Designing a minibinder for an immunity protein 63 domain

How should a small protein meet a surface where acidic and basic side chains crowd around nonpolar patches? Covering those patches is generally favorable, but it can also strip water from the neighboring charges. This is the problem posed by a site on an immunity protein 63 domain-containing protein from Chloroflexota.

Target sequence: MITLQELQFQVEELAKKIDAPAKFFPTFGMSKNDGTPNIEMNGKTYYYEAYDRDAVCIHRRTTRLPRLMYWIFENITHQMGFAYESAHRDPRVPLRKLAFQHQLELLEILQYQWRELREREIAEILDRHPYQYDLFQSKAE

Starting 79-residue minibinder: MKTLEEILDEMKTKELFEFFVILKKAGVDENSEVFKSVVKELRKRIARIMFYADLPIKNFDYSYDGLAKVLKEYGIIKN

Structure prediction before any mutation:
């Protein structure tokens, strides 16, 4: 089991491969209570949690570093995908589609198995919440 | 001394929603600084929830029913 400092170093090094902004990183031991994920260790267990006041956004735990690394980078790439979609708005493309596509491209750069896992997760999300178009009609303008 | 924004930032989302409901029922001017500040903070809270739910933030229904639905789903308010 590695230290939080060693984990932070590994996250920062891997994040360089996709030019991930530091503002999208989790905290390592000090929760911000604003929806930013925080990582803590207790015994053999990694805790991956995000709170936004009284909202529980993420509440996960694992003994397996590879699982924790997936959660960290799924979150980072999700934020990057959303930022990409916001900057490349196209009303002919459904909401979330461009963000999900960009996220999958980033995960593939890091590890192909992470891309495959996220594809299955996205398929389940879309089964429950199908694509929708932007209701604020930016047509022709 | 804390600004209005700092005070709202510290509030639980349940309390913030209850305050929004009070302002709506009392007929407070929706262009007033207090009403706009409450709505602005609620939008930030909902955007974070919708991000983690993988839902389209831009189409969110900020009516009482839309807000209540999401807050109930996340256990912030009771059914």
């Amino acid at each position: 089991m590695i230290t939080l400092q060693e984990l932070q170093f590994q996250v920062e090094e891997l994040a360089k491969k996709i030019d991930a902004p530091a503002k999208f990183f989790p905290t390592f031991g000090m929760s911000k209570n604003d929806g930013t994920p925080n990582i803590e260790m207790n015994g053999k267990t990694y805790y991956y949690e995000a709170y936004d006041r009284d909202a529980v956004c993420i509440h996960r735990r694992t003994t397996r570093l590879p699982r924790l690394m997936y959660w960290i980078f799924e979150n980072i790439t999700h934020q990057m995908g959303f930022a990409y979609e916001s900057a490349h708005r196209d009303p002919r493309v459904p909401l979330r589609k461009l963000a999900f596509q960009h996220q999958l491209e980033l995960l593939e750069i890091l590890q192909y198995q992470w891309r495959e896992l996220r594809e299955r997760e996205i398929a389940e999300i879309l089964d429950r919440h199908p694509y929708q178009y932007d209701l604020f009609q930016s047509k022709a303008e | 001394m804390k600004t209005l924004e700092e005070i709202l930032d510290e509030m639980k989302t349940k309390e913030l929603f209850e305050f929004f409901v009070i302002l709506k029922k009392a007929g407070v001017d929706e262009n007033s600084e207090v009403f706009k500040s409450v709505v602005k903070e609620l939008r930030k809270r909902i955007a974070r929830i919708m991000f983690y739910a993988d839902l389209p933030i831009k189409n969110f229904d900020y009516s009482y029913d839309g807000l209540a639905k999401v807050l109930k789903e996340y256990g912030i308010i009771k059914n």

Every structure here is computed, and every binding outcome is inferred from those structures rather than measured. Each mutant is compared with the parent sequence, meaning the best design so far.

1. How do F51R, Y52L and K58D affect binding strength? Prediction: It falls sharply. In the parent's third helix, Phe51 rests against target His78 and Gln79, while Tyr52 touches target Cys57 and Ile58 and hydrogen-bonds to the Gly35 backbone. Binder loop residue Lys58 forms a salt bridge with target Asp134. The mutant cannot be placed reliably, so lost aromatic packing and charge pairing are only possible causes.

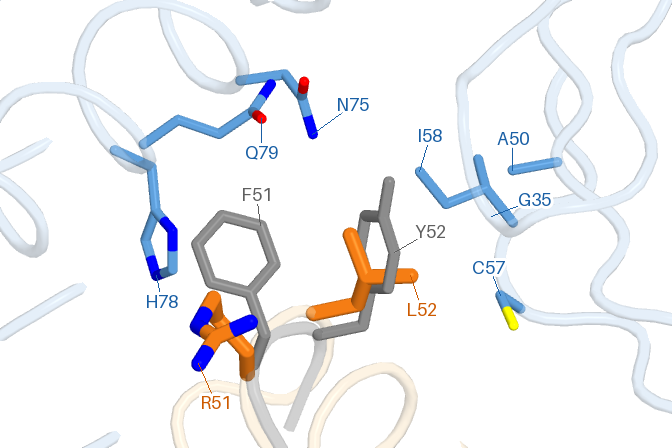
Y52L and F51R near target Cys57, Ile58, His78 and Gln79, with old side chains gray, new ones orange and target residues blue. Each close-up shows one of several predicted models, with close polar atoms joined by dashes; the description keeps to bonds found in a majority of the models.

2. Should we worry that R48Q, F51L and D54Q might wreck binding? Prediction: Yes, it should be much weaker. The parent's Arg48, on helix 3, pairs with target Asp52, and its loop residue Asp54 pairs with target Arg118. Glutamines cannot preserve those salt bridges, and the Phe51 ring goes too. Without a dependable mutant structure, the blame cannot be divided.

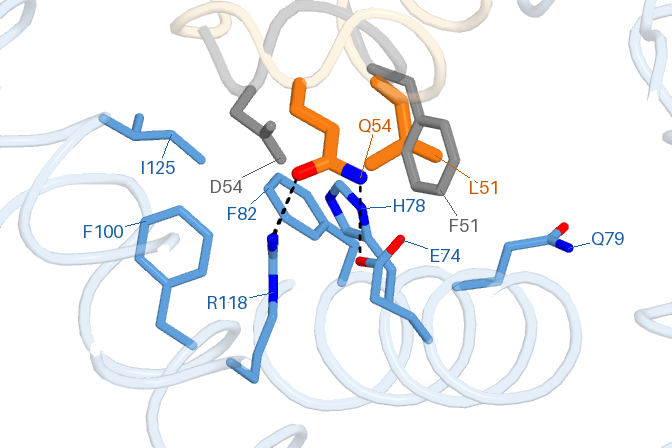
D54Q and F51L near target His78, Gln79 and Arg118.

3. Would a mutant with F51I, Y52I and K58Q outcompete the parent sequence? Prediction: No, it would plausibly lose badly. Its binding position is uncertain. Isoleucines are hydrophobic but may be poor substitutes for flat rings, and Gln58 gives up the charge that paired with target Asp134.

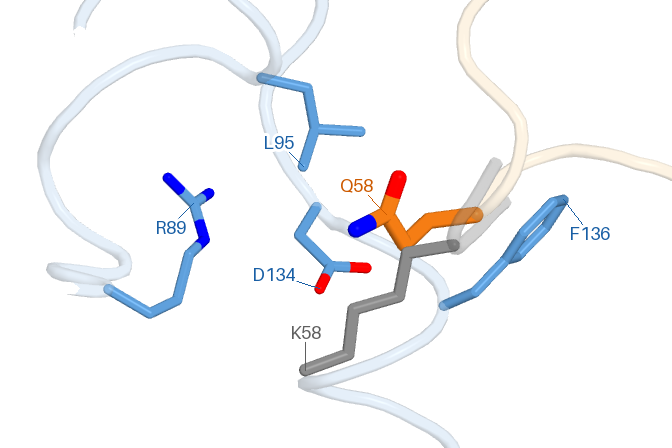
K58Q near target Arg89, Leu95 and Asp134.

4. What do K58R, N59D and I76V do to binding strength? Prediction: It drops steeply. The parent's loop residue Asn59 hydrogen-bonds to target Gln132 and the backbone of Tyr133 and Leu135, while its Ile76, also in a loop, touches target Ala55. Aspartate lacks asparagine's side-chain hydrogen-bond donor, which may matter, but the swaps come together and yield no trustworthy complex.

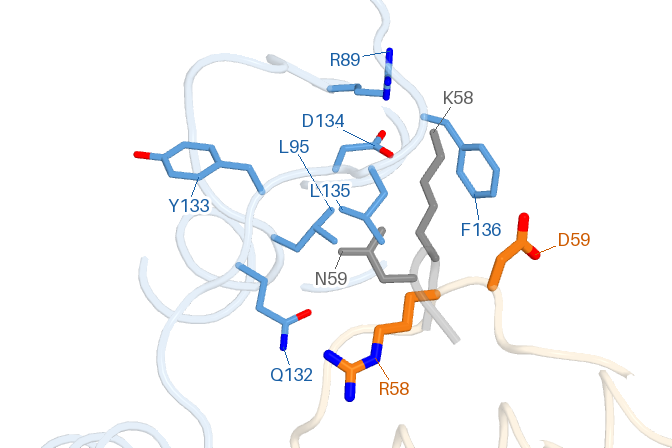
N59D and K58R, overlaid on the parent's pose, near target Gln132, Tyr133 and Asp134.

5. Are R45D, R48H and N59I cause for concern? Prediction: Yes, binding is expected to worsen. In the parent, helix 3 sets Arg45 against target Arg53 and Arg48 against target Asp34 and Asp52. Shorter replacements may not reach, and isoleucine lacks the hydrogen-bonding amide of binder Asn59. The mutant's placement is too uncertain to confirm either idea.

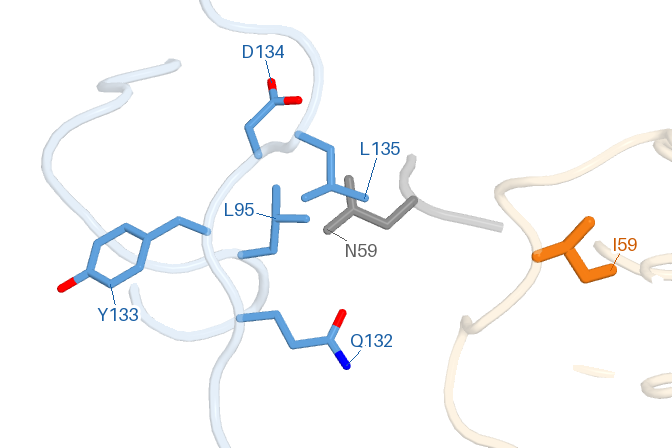
N59I, overlaid on the parent's pose, near target Gln132, Tyr133 and Leu135.

6. Would P56G beat the parent sequence to the target? Prediction: No, it would probably lose. Binder loop residue Pro56 nestles against target Leu95 and Arg96. No reliable arrangement emerges for the mutant, but glycine removes both a packing surface and a backbone restraint, and either loss could explain the result.

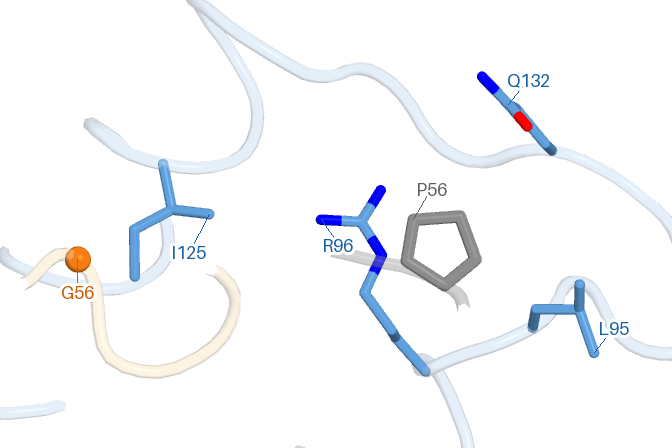
P56G, overlaid on the parent's pose, near target Leu95 and Arg96.

7. What is the impact of D9E and R48K on binding strength? Prediction: It is about unchanged, and the parent stays. On binder helix 1, Glu9 keeps a backbone hydrogen bond with target Arg53 but loses the salt bridge. Binder Lys48 touches target Gly35 and Asp52, without arginine's bond to the Asp34 backbone or its bridge to Asp52. These salt bridges appear dispensable here.

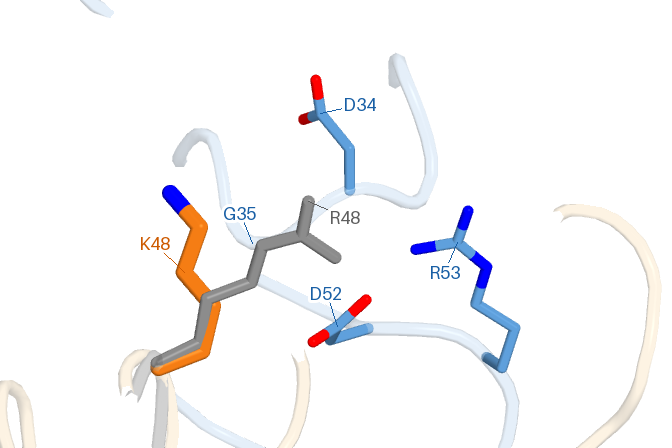
R48K near target Asp34, Gly35, Asp52 and Arg53.

8. Should we fear that D9R and K12S will spoil binding? Prediction: No, they should enhance it. Binder Arg9 retains the backbone hydrogen bond with target Arg53 while losing the salt bridge, and loop residue Ser12 touches target Asp54 as lysine did. Binder Arg48 gains contact with target Gly35. These changes do not clearly explain the gain. Both swaps join the parent sequence.

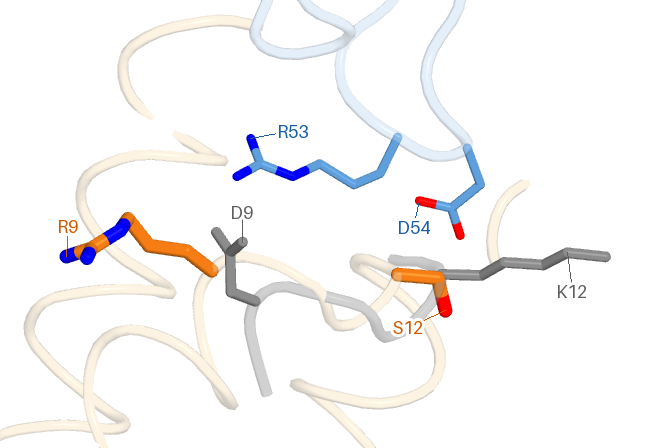
K12S and D9R near target Arg53 and Asp54.

9. Would R48H with P56Q outcompete the parent sequence? Prediction: No, it would likely fall far behind. The swaps remove the arginine that reaches target Asp34, Gly35 and Asp52, and the proline beside target Leu95 and Arg96. The mutant's contacts are unresolved, though the result agrees with the earlier cost of losing Pro56.

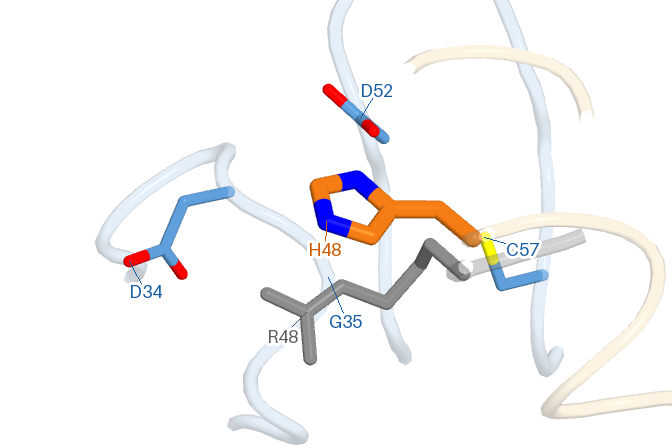
R48H near target Asp34, Gly35 and Asp52.

10. How does binding strength respond to R48N, F51P and P56Y? Prediction: It decreases greatly. No convincing complex emerges. Besides replacing the ring that meets target His78, Gln79 and Phe82, Pro51 may distort binder helix 3, while the reach of Arg48 and the rigidity of Pro56 also disappear.

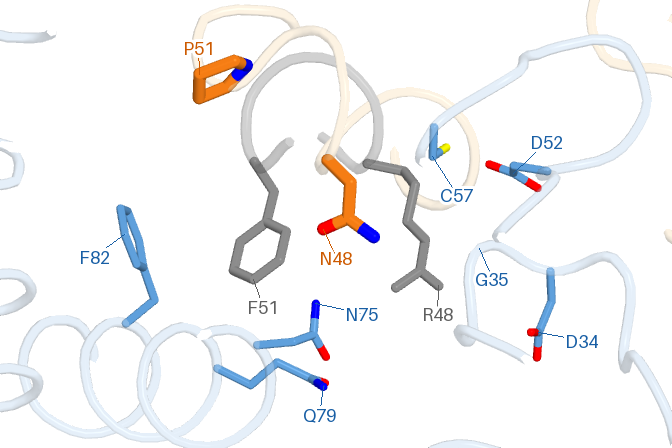
R48N and F51P, overlaid on the parent's pose, near target Asp52, Gln79 and Phe82.

11. Should we worry that D54N might damage binding? Prediction: No, it should be much stronger. Binder Asn54 keeps aspartate's backbone hydrogen bond with target Arg96 and its packing against Ile125. The bond to target His78 disappears, the salt bridge with target Arg118 becomes a hydrogen bond, and binder Arg48 leaves target Gly35. A small neutral amide may fit this spot while costing less to remove from water than a carboxylate. The swap is carried forward.

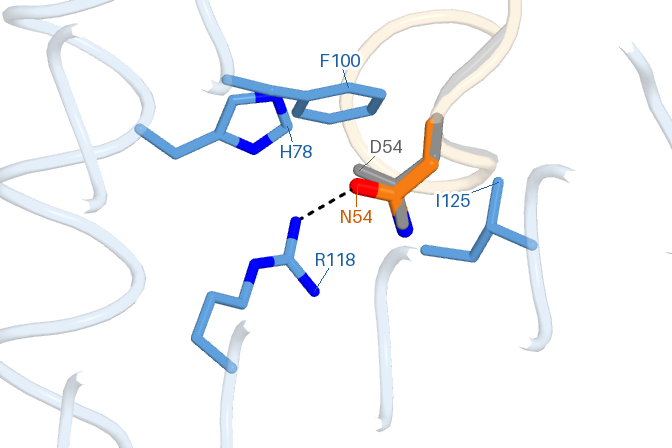
D54N near target His78, Phe100, Arg118 and Ile125.

12. Would M50F, I57V and K58E together outcompete the parent sequence? Prediction: Yes, plausibly they would. Binder position 50, on helix 3, makes no lasting target contact before or after. In the loop, Val57 loses isoleucine's contact with target Phe82. Binder Glu58 still touches target Leu95, but loses the Asp134 salt bridge and trades one like-charged target neighbor, Arg89, for another, Glu85. The contacts leave the improvement unexplained. All three swaps are kept.

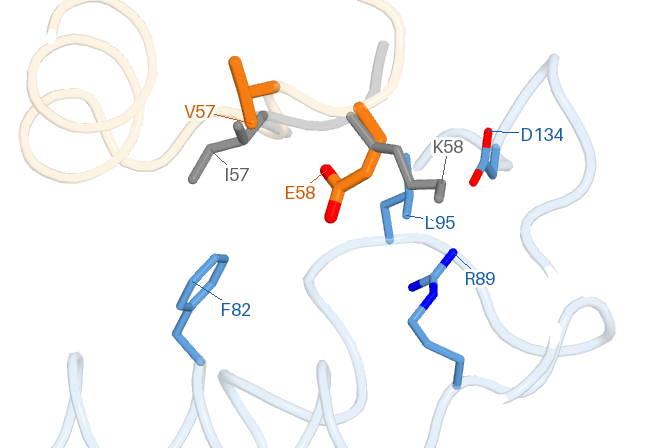
K58E and I57V near target Phe82, Arg89, Leu95 and Asp134.

13. What effect do R45K, Y52E and I76K have on binding strength? Prediction: It declines severely. The binder sits differently, with Lys45 and Lys76 losing their predecessors' contacts with target Arg53 and Ala55. The parent's Tyr52 hydrogen-bonds to target Gly35 and Asn75 and covers Cys57 and Ile58, whereas Glu52 lies against target His129. A carboxylate probably suits the tyrosine's partly nonpolar site poorly, although its effect is not isolated.

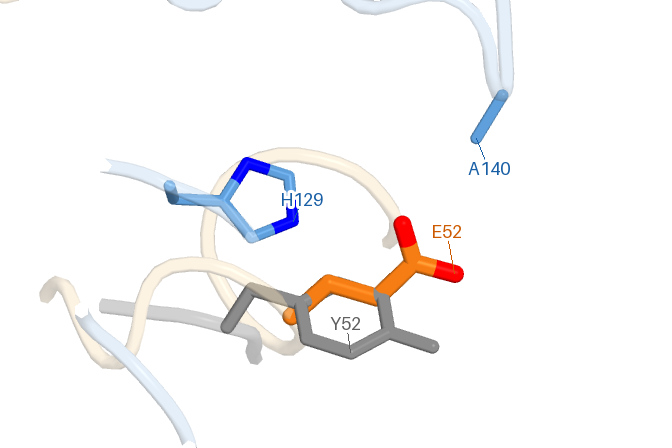
Y52E near target His129 and Ala140, with the parent overlaid on the mutant's pose.

14. Is there reason to worry about N54Y and L55Y? Prediction: Yes, binding should be far weaker. Binder Tyr54 retains the hydrogen bonds with target Arg96 and Arg118 and adds packing against His78 and Phe100. Binder Tyr55 touches target His129, as leucine did. Elsewhere, binder Tyr52 loses its bond to target Asn75, and binder Asn59 its bond to the target Tyr133 backbone. The bulkier loop may be nudging its neighbors out of alignment.

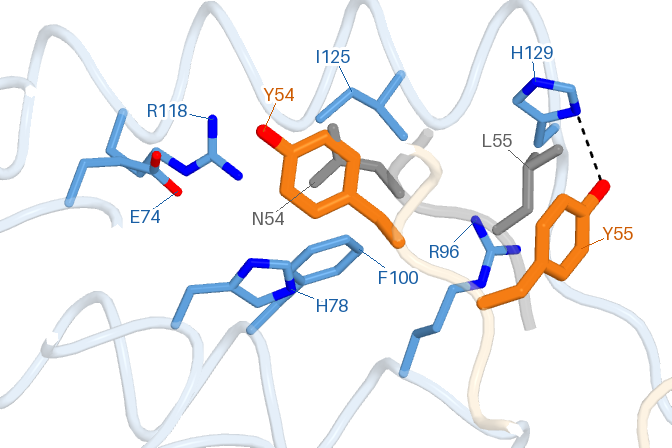
N54Y and L55Y near target His78, Phe100, Arg118 and His129.

15. Would F51L win a contest with the parent sequence? Prediction: No, it would plausibly lose by a wide margin. Binder Leu51 still meets target His78 and Gln79, even adding a backbone hydrogen bond with His78 and contact with Phe82. However, binder Arg48 loses its packing against target Asp34 and its bridge to Asp52. The phenyl ring may help seat the whole helix.

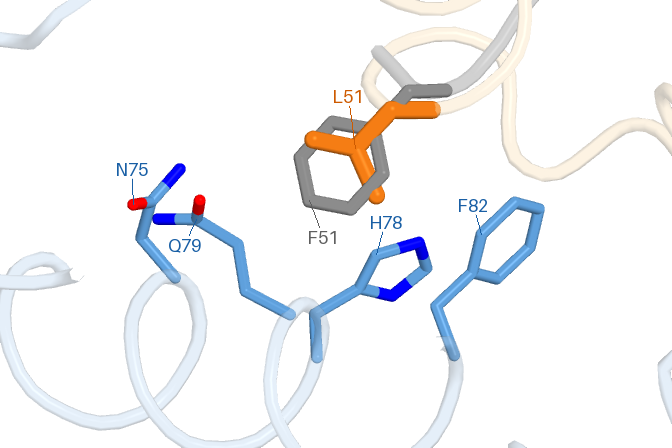
F51L near target Asn75, His78, Gln79 and Phe82.

16. How does R45A change binding strength? Prediction: It falls markedly. Binder Arg45 lies against target Arg53 despite their shared charge, while Ala45 only grazes target Asp52. New links to target Arg53, a backbone hydrogen bond from binder Met11 and a salt bridge from binder Glu41, do not compensate. The long side chain's packing may outweigh the repulsion.

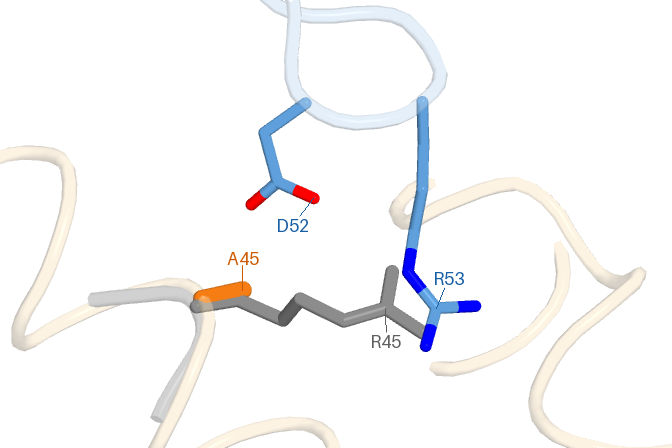
R45A near target Asp52 and Arg53.

The best design is mutant 12, which carries D9R, K12S, M50F, D54N, I57V and K58E and is predicted to bind far better than the start.

Final sequence: MKTLEEILREMSTKELFEFFVILKKAGVDENSEVFKSVVKELRKRIARIFFYANLPVENFDYSYDGLAKVLKEYGIIKN

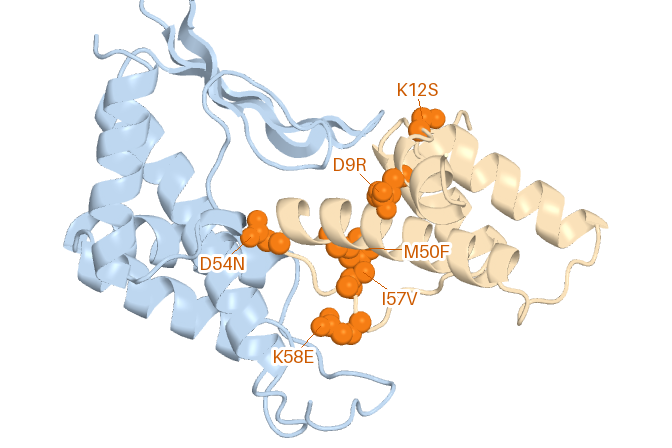
The final complex, with the target pale blue, the binder pale orange and side chains that differ from the start as orange spheres.

The predictions favor an interface carried by binder helix 3 and the following loop, supported by binder residues 9 and 12 to 14 against target Arg53 and Asp54. Single swaps support a long arginine at binder position 45, an aromatic ring at 51, a small neutral amide at 54 and a rigid proline at 56. Combined swaps suggest, less firmly, a long positive side chain at 48, tyrosine at 52 and a hydrogen-bonding asparagine at 59. The predictions discourage trimming position 45, replacing the helix's aromatic contacts, loosening the loop with glycine or crowding positions 54 and 55 with rings. Around this target's charges, they appear to reward a well-fitting side chain more consistently than an opposite charge.